# Editing an antibody against a LuxR family regulator

Our target is a LuxR family transcriptional regulator from Chitinophagaceae, possibly just one domain of it.

Target (residues written without a prefix): MQTTATNRIETSLSSLSPREVEILYWIAEGKGSKEIAATLHLSVHTVQKHTKNIYRKLDVHNKIEALNKTKWLIASLYRNRN

Starting antibody Fv (heavy chain H:, light chain L:, each numbered sequentially): VH: QVQLQESGPGLVKPSETLSLTCTVSGGSIRGRPWTWIRQPPGKGLEWIGYILSEDYAVYNPSLKSRVTISVDTSKSQFSLKLSSVTAADTAVYYCATNTDPRSPYGGPMDVWGHGTTVTVSS VL: DIQMTQSPSSVSASVGDRVTITCRASQGIDSELAWYQQKPGKAPKLLIYAASRLQSGVPSRFSGSGSGTDFTLTISSLQPEDFATYYCQQFYSYPLTFGQGTKVEIK

Predicted complex (target, then binder):
């Protein structure tokens, strides 16, 4: 049951880049910046930069707020995973 | 090992809707960026959009009012509909995805279909 | 939109030549760039991802470099099968734009 709320969240989420969606997914999986960096072959600095961009684009200040604001997207991606 | 194949009508009349299907085999249709890209004759590549889940698709703003991408997991297919076509929509249409298990949503397209030519003509 | 501008539009070269193709982004894209090869009548083939990483199965004569706005694809010793059109694509922001292409032709 997410028609109205999804529209507002999806508008905000559509500003996230492909890399930012990727990083958000791994954050939701409980991975820290070092582990994400190793997985994606990025520097830790680059992962932290993307994380800041995610927070700025979502107008949030931390991981918990980011995950709460994007939980429909994350749930949708989990439903489509093996 | 994922394989993609485009299908659909090769000829579409102006003002009608172009409708294509991409059939996914050799792997799961889940968890990947199911992408459409087109190439007008003799020209470069244009990203149309992709779908990550039935609830999350992103489209090129130049086409956003006319394009819909959808997925049918029961048939292992995803589709493109482009409404109100003109001669400018004549192109080879490719479906594509990224199969890197470490970067399922943020990487370039490492698997492509063979392409299907769509001509818009009266 | 981020514009991707490739140079040159075409290159005439002989087997064994070193070929360099550039791609310039209209704004910074970090290392979020890929290179593709396309032969006539065929789909593009991924060569390089993350600006400099070689895709599995791609010959080591292909290499990529750059970050920010200026990127280069180099073919160290051109082979007969390398005559094709090459495209860059940025993955930094939507829409995920391609360069206009560089055609590598036999001299």
């Amino acid at each position: 049951m997410q028609t109205t709320a999804t529209n507002r969240i999806e508008t905000s989420l559509s500003s996230l880049s492909p890399r930012e969606v990727e990083i958000l997914y791994w954050i939701a999986e409980g991975k820290g910046s070092k582990e994400i960096a190793a997985t994606l072959h990025l520097s830790v600095h680059t992962v932290q930069k993307h994380t800041k961009n995610i927070y700025r684009k979502l107008d949030v200040h931390n991981k918990i707020e980011a995950l709460n604001k994007t939980k429909w997207l994350i749930a949708s991606l989990y439903r489509n995973r093996n | 090992q994922v394989q993609l194949q485009e299908s659909g009508p090769g000829l579409v009349k102006p003002s009608e809707t172009l409708s294509l299907t991409c059939t996914v085999s050799g792997g799961s249709i889940r968890g990947r960026p199911w992408t459409w890209i087109r190439q007008p004759p003799g020209k470069g590549l244009e990203w149309i959009g992709y779908i990550l889940s039935e609830d999350y698709a992103v489209y090129n703003p130049s086409l956003k009012s006319r394009v819909t991408i959808s997925v049918d997991t029961s048939k292992s297919q995803f589709s493109l509909k482009l409404s109100s076509v003109t001669a400018a929509d004549t192109a080879v249409y490719y479906c594509a995805t990224n199969t890197d298990p470490r970067s399922p949503y943020g990487g370039p397209m490492d698997v492509w279909g063979h392409g299907t030519t769509v001509t818009v003509s009266s | 939109d981020i514009q991707m501008t490739q140079s040159p539009s075409s290159v005439s070269a002989s087997v064994g030549d070193r070929v360099t193709i550039t791609c310039r982004a209209s704004q910074g894209i970090d290392s979020e760039l890929a290179w593709y090869q396309q032969k006539p009548g065929k789909a593009p083939k991924l060569l390089i991802y993350a600006a400099s990483r070689l895709q599995s199965g791609v010959p080591s004569r292909f290499s990529g470099s750059g970050s920010g706005t200026d990127f280069t694809l180099t073919i160290s010793s051109l082979q007969p099968e390398d005559f094709a059109t090459y495209y860059c694509q940025q993955f930094y922001s939507y829409p995920l734009t391609f360069g206009q292409g560089t055609k590598v032709e036999i001299k």

Every structure here, and every gain, loss or tie, is a computational estimate rather than a measurement.

## Step 1: H:P104F and L:L96W

We begin by enlarging H:P104 in CDR-H3, which grazes E22 and R81, and L:L96 in CDR-L3, which rests on P18. The predicted consequence for complex formation is a large loss. No trustworthy binding arrangement emerges. Perhaps the rings don't fit, or the loop needs its proline, but we can't separate the edits. We keep neither.

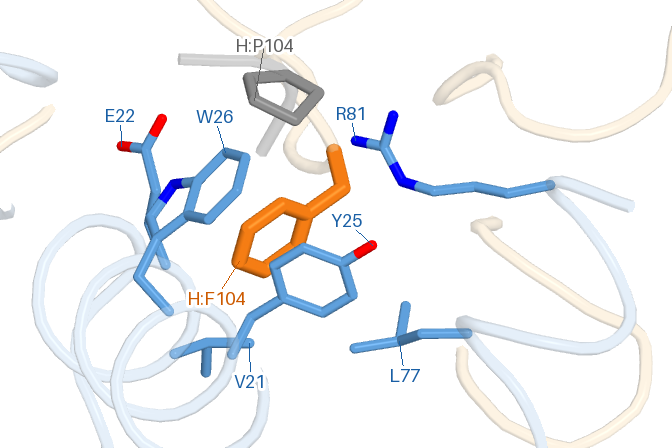
H:P104F near E22, W26 and R81, with the old side chain gray, the new one orange and target residues blue. Throughout, dashed lines are the polar contacts of just the one model drawn; only those that persist from model to model count as bonds in the text.

## Step 2: L:R53S

L:R53, in CDR-L2, leans against the target's H41. Compared with the best design so far, the serine variant ties on predicted affinity. Serine makes no lasting contact, so the arginine's touch probably contributes little. Arginine stays.

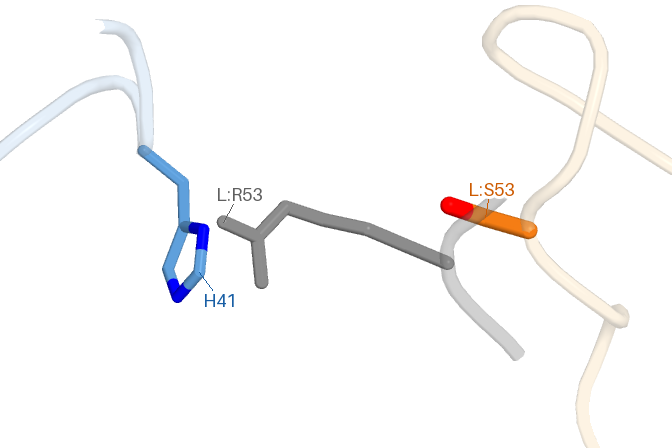
L:R53S beside the target's H41.

## Step 3: H:G106R

H:G106, in CDR-H3, hydrogen-bonds to E22 through its backbone. With arginine here, the predicted strength of binding shrinks. We get a salt bridge to E22, but lose the backbone bond and put positive charge beside R19. The antibody shifts, and H:Y56 lets go of L13. The new ion pair apparently can't pay for all that, and we keep glycine.

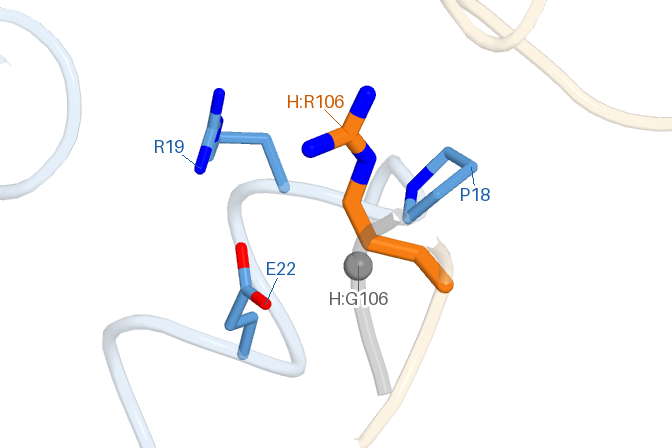
H:G106R with P18, R19 and E22.

## Step 4: H:D55E and L:Y94L

H:D55, in CDR-H2, touches W72 and forms a salt bridge with R79, while L:Y94, in CDR-L3, covers L16, S17 and P18. For this pair, the computed effect on complex formation is a gain, and we carry both forward. Glutamate keeps the bridge, and leucine lies along S15 to S17. H:Y50 now reaches L16 and P18, and H:L52 meets V21. The binder may sit better, though neither edit can claim the credit alone.

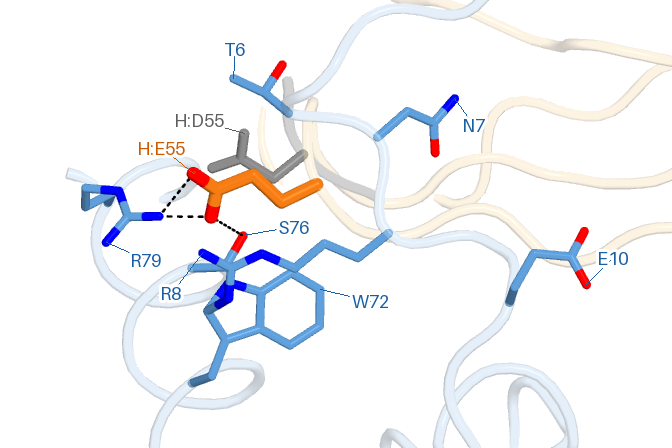
H:D55E near W72, S76 and R79.

## Step 5: H:Y105F

H:Y105, in CDR-H3, nestles against E22, Y25 and L77, with a backbone hydrogen bond to E22. Against the best design so far, phenylalanine comes out level in predicted affinity. It preserves those contacts and adds R81, suggesting that the hydroxyl is dispensable. We stay with tyrosine.

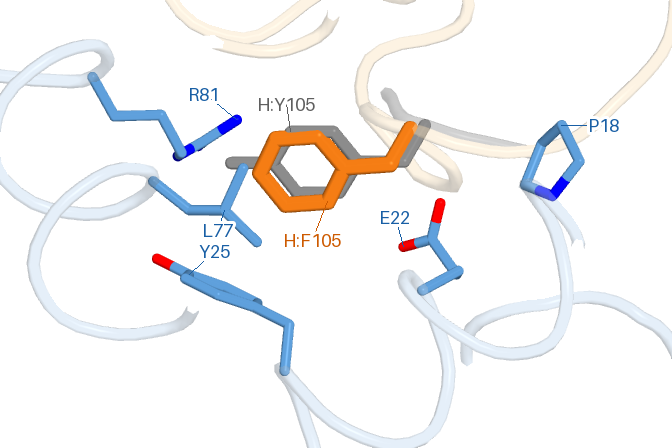
H:Y105F among E22, Y25, L77 and R81.

## Step 6: H:S103H

In the same loop, H:S103 hydrogen-bonds to R19 and E22. With histidine, modelled binding weakens. The ring still bonds to R19 and reaches the backbone of L40, but it gives up E22. A small hydroxyl seems better suited to linking these opposite charges, and serine remains.

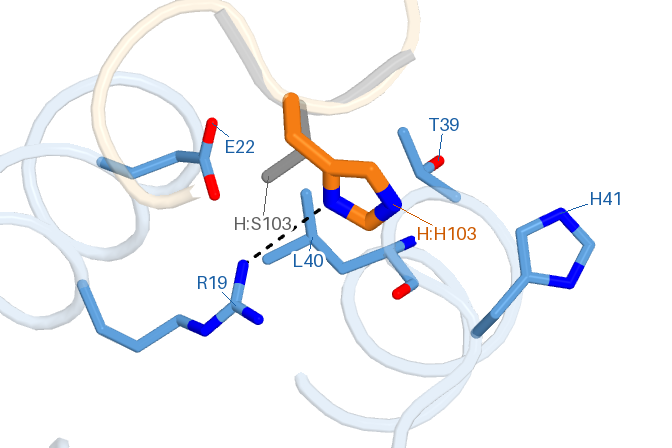
H:S103H near R19, E22 and L40.

## Step 7: L:A50V

L:A50, in CDR-L2, has no persistent contact with the target. Valine brings a predicted gain in complex formation, so we adopt it. It only brushes R19, L40, H41 and L42, but H:R102 regains a hydrogen bond to H41, and L:E32 settles against the target's H50. The extra bulk may help by steadying its neighbors.

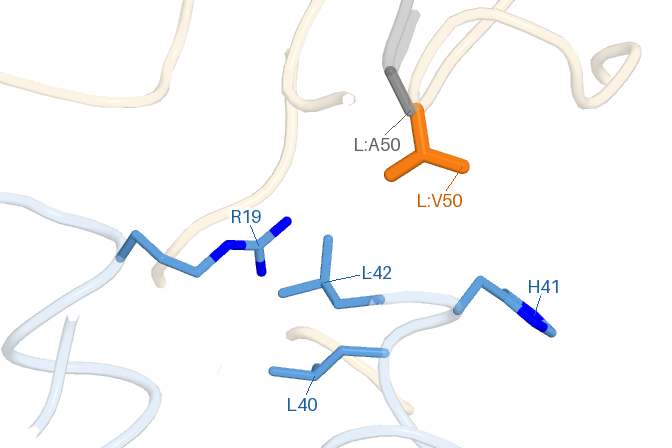
L:A50V facing R19, L40, H41 and L42.

## Step 8: H:L52G and L:L96V

Now we shrink two leucines: H:L52 in CDR-H2, against V21, and L:L96, against P18. This variant loses to the best design so far on predicted affinity. Valine still touches P18, while glycine trades V21 for a backbone bond to N80, and H:Y56 loses its hold on L16 and W72. Reduced hydrophobic contact is a plausible cause, though we can't assign it to one edit. Both leucines stay.

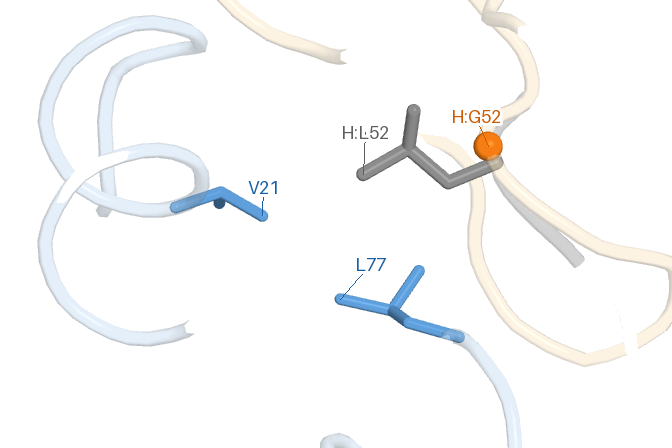
H:L52G beside V21 and L77.

## Step 9: H:E54A and L:S93D

H:E54, in CDR-H2, skims A5 and T6, and L:S93, in CDR-L3, has no regular partner. With both edits, the expected strength of binding grows, and we keep them. Alanine sits clear of the target. Aspartate forms a salt bridge with K57, despite having the like-charged E20 nearby, and L:Y92 gains contact with K49. That bridge is a tempting explanation, but removing the glutamate could matter too.

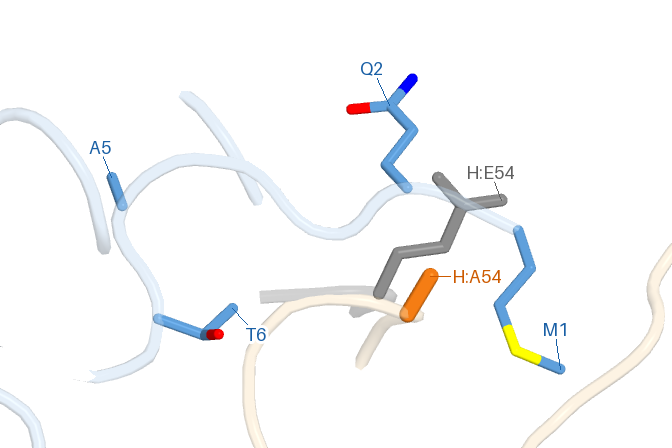
H:E54A near the target's A5 and T6.

## Step 10: H:G106V and L:Y92K

H:G106 supplies its backbone bond to E22, while L:Y92, in CDR-L3, lies against K49 and H50 and hydrogen-bonds to N53. The modelled consequence of changing both is a large loss. Valine touches R19 and E22 but forfeits the backbone bond, as arginine did. Lysine drops N53 and brings positive charge close to K49. Both could hurt, and we take neither.

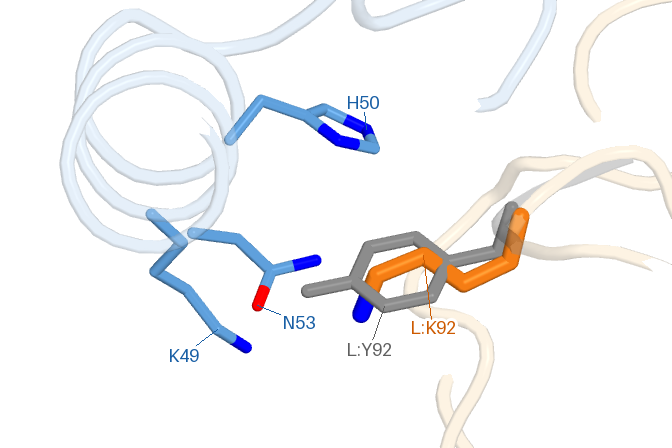
L:Y92K with K49, H50 and N53.

## Step 11: L:Y92G

Here we change only L:Y92, with its contacts to K49, H50 and N53. The glycine variant falls behind the best design so far in computed affinity. It just grazes S17 and H50. Since glycine adds no charge, the tyrosine's own contacts appear to count, and we retain it.

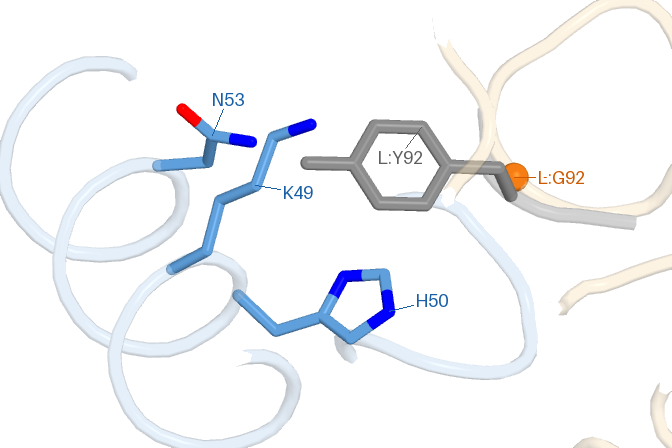
L:Y92G with K49, H50 and N53.

## Step 12: H:S53A

H:S53, in CDR-H2, hydrogen-bonds to S76 and touches N80. With alanine, the predicted strength of binding holds. Its backbone bonds to S76, and it tucks against S76, L77 and N80, which probably makes up for the missing hydroxyl. We leave serine in place.

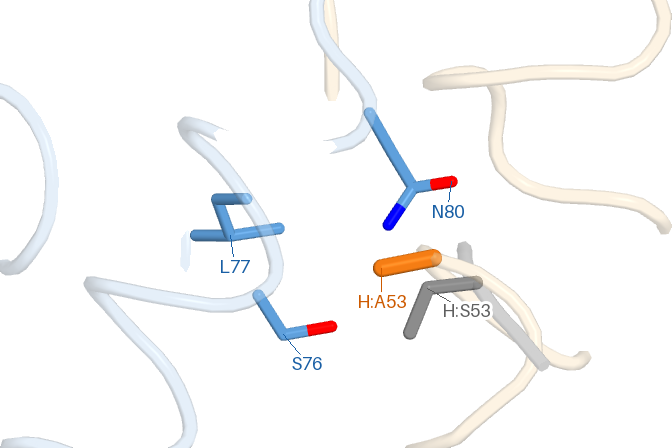
H:S53A beside S76, L77 and N80.

## Step 13: H:E55H

H:E55 now touches W72, hydrogen-bonds to S76 and pairs with R79. Histidine makes no real difference to predicted complex formation. Of those partners it keeps only W72, while H:Y50 and H:L52 recover contacts with L16 and V21. So the salt bridge looks replaceable, perhaps because neighbors compensate. We continue with glutamate.

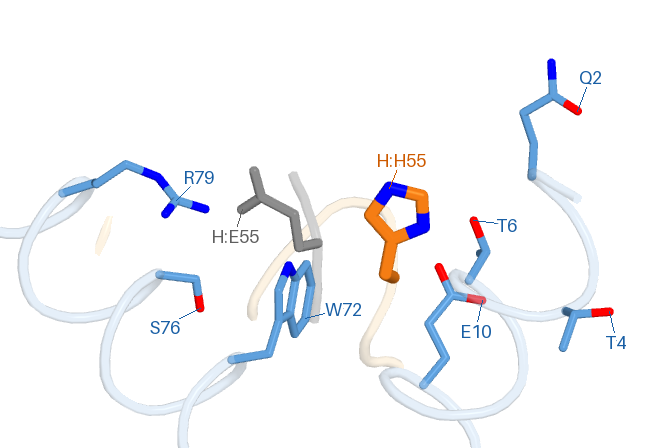
H:E55H near W72, S76 and R79.

## Step 14: H:E55F

We take the same glutamate, with its links to W72, S76 and R79, to phenylalanine. Against the best design so far, this variant loses on modelled affinity. The ring leaves all those partners and merely brushes E10. Unlike histidine, it brings no compensating contacts, which may explain the difference. Glutamate stays.

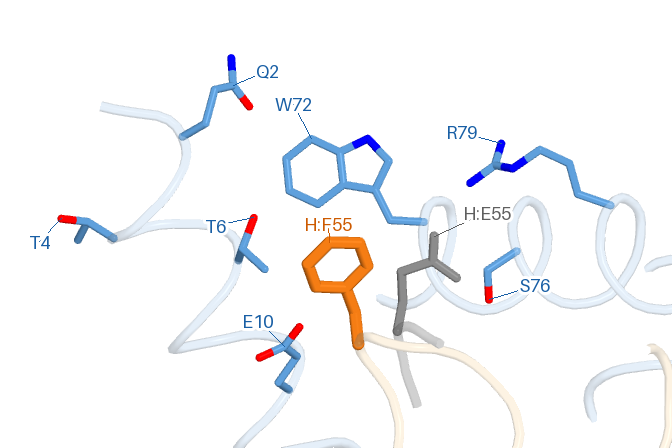
H:E55F with E10, W72, S76 and R79.

## Step 15: H:S103Y

We return to H:S103 and its hydrogen bonds to R19 and E22. With tyrosine, the expected strength of binding falls. The ring lies against R19 and L40 and bonds to the L40 backbone, but both original bonds go. As with histidine, reaching L40 seems a poor trade for E22, so we keep serine.

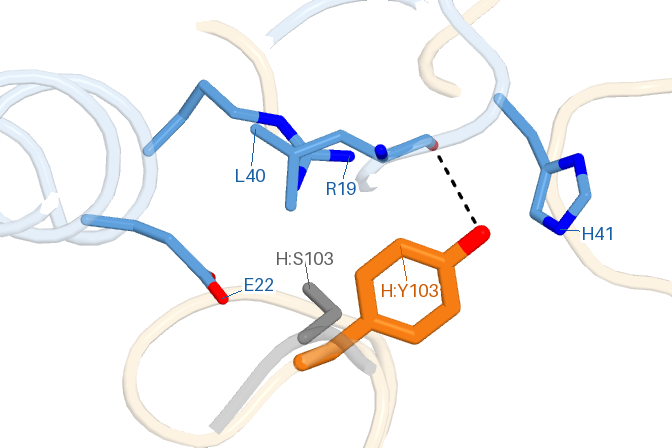
H:S103Y near R19, E22 and L40.

## Step 16: L:S31I

L:S31, in CDR-L1, makes only glancing contact with L42. For isoleucine, the computed effect on complex formation is a loss. It does meet L42 more fully, but L:D30 loses its salt bridge to K49, and L:Y92 loses K49 too. The hydrophobic contact probably costs more than it brings, and serine remains.

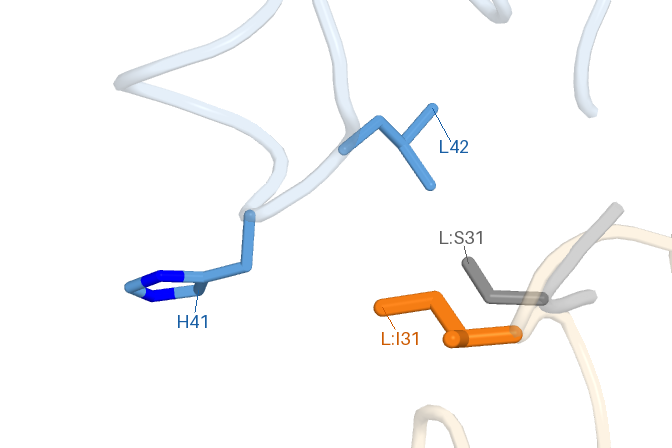
L:S31I beside the target's H41 and L42.

## Step 17: L:F91L

L:F91, in CDR-L3, lightly touches R19. The leucine variant beats the best design so far on predicted affinity, and we adopt it. Leucine touches R19 just as lightly, so the contacts don't explain the gain.

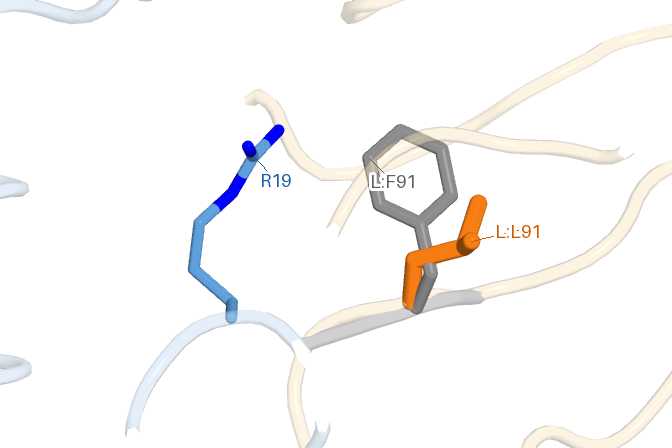
L:F91L beside R19.

## What this target wants

The best design overall carries H:E54A, H:D55E, L:A50V, L:F91L, L:S93D and L:Y94L. It is predicted to bind far better than the start, with a confidently modelled interface.

Final design: VH: QVQLQESGPGLVKPSETLSLTCTVSGGSIRGRPWTWIRQPPGKGLEWIGYILSAEYAVYNPSLKSRVTISVDTSKSQFSLKLSSVTAADTAVYYCATNTDPRSPYGGPMDVWGHGTTVTVSS VL: DIQMTQSPSSVSASVGDRVTITCRASQGIDSELAWYQQKPGKAPKLLIYVASRLQSGVPSRFSGSGSGTDFTLTISSLQPEDFATYYCQQLYDLPLTFGQGTKVEIK

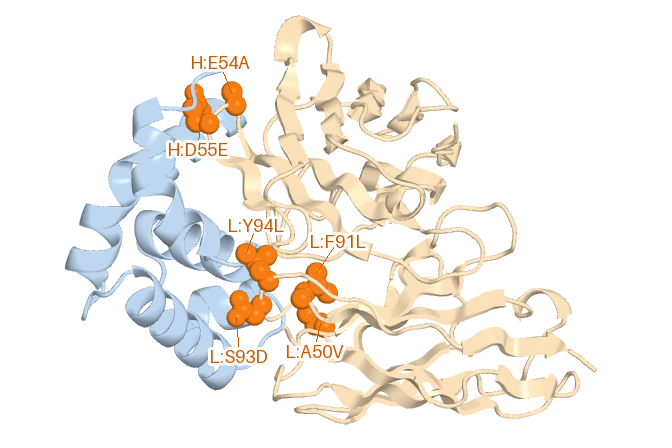
The whole final complex, with the target pale blue, the binder pale orange and side chains that differ from the start as orange spheres.

Around R19 and E22, the predictions favor a compact CDR-H3: serine at H:103 to bond to both, and glycine at H:106 for its backbone bond to E22. Between them, H:P104 meets W26, and H:105 accepts tyrosine or phenylalanine against Y25 and L77.

On the light chain, they favor acidic side chains facing the target's basic ones: L:D30 with K49, L:E32 with R19 and L:D93 with K57, although no step isolates these bridges. They also favor tyrosine at L:92, against K49, H50 and N53, and medium-sized aliphatic residues at L:50 and L:91. Leucines at L:94 and L:96 cover S15 to P18.

In CDR-H2, H:L52 and H:Y56 supply hydrophobic contact with L77, L13, V21 and L73. There is some freedom nearby, with serine or alanine at H:53 and glutamate or histidine at H:55.

The predictions argue against bulk at H:103 and H:106, phenylalanine at H:55, isoleucine at L:31, removing the ring at L:92, and enlarging H:104 and L:96 together. Positive charge beside R19 or K49 also appears only in losing variants. Above all, they favor new contacts that leave the existing bonds to E22 and K49 intact.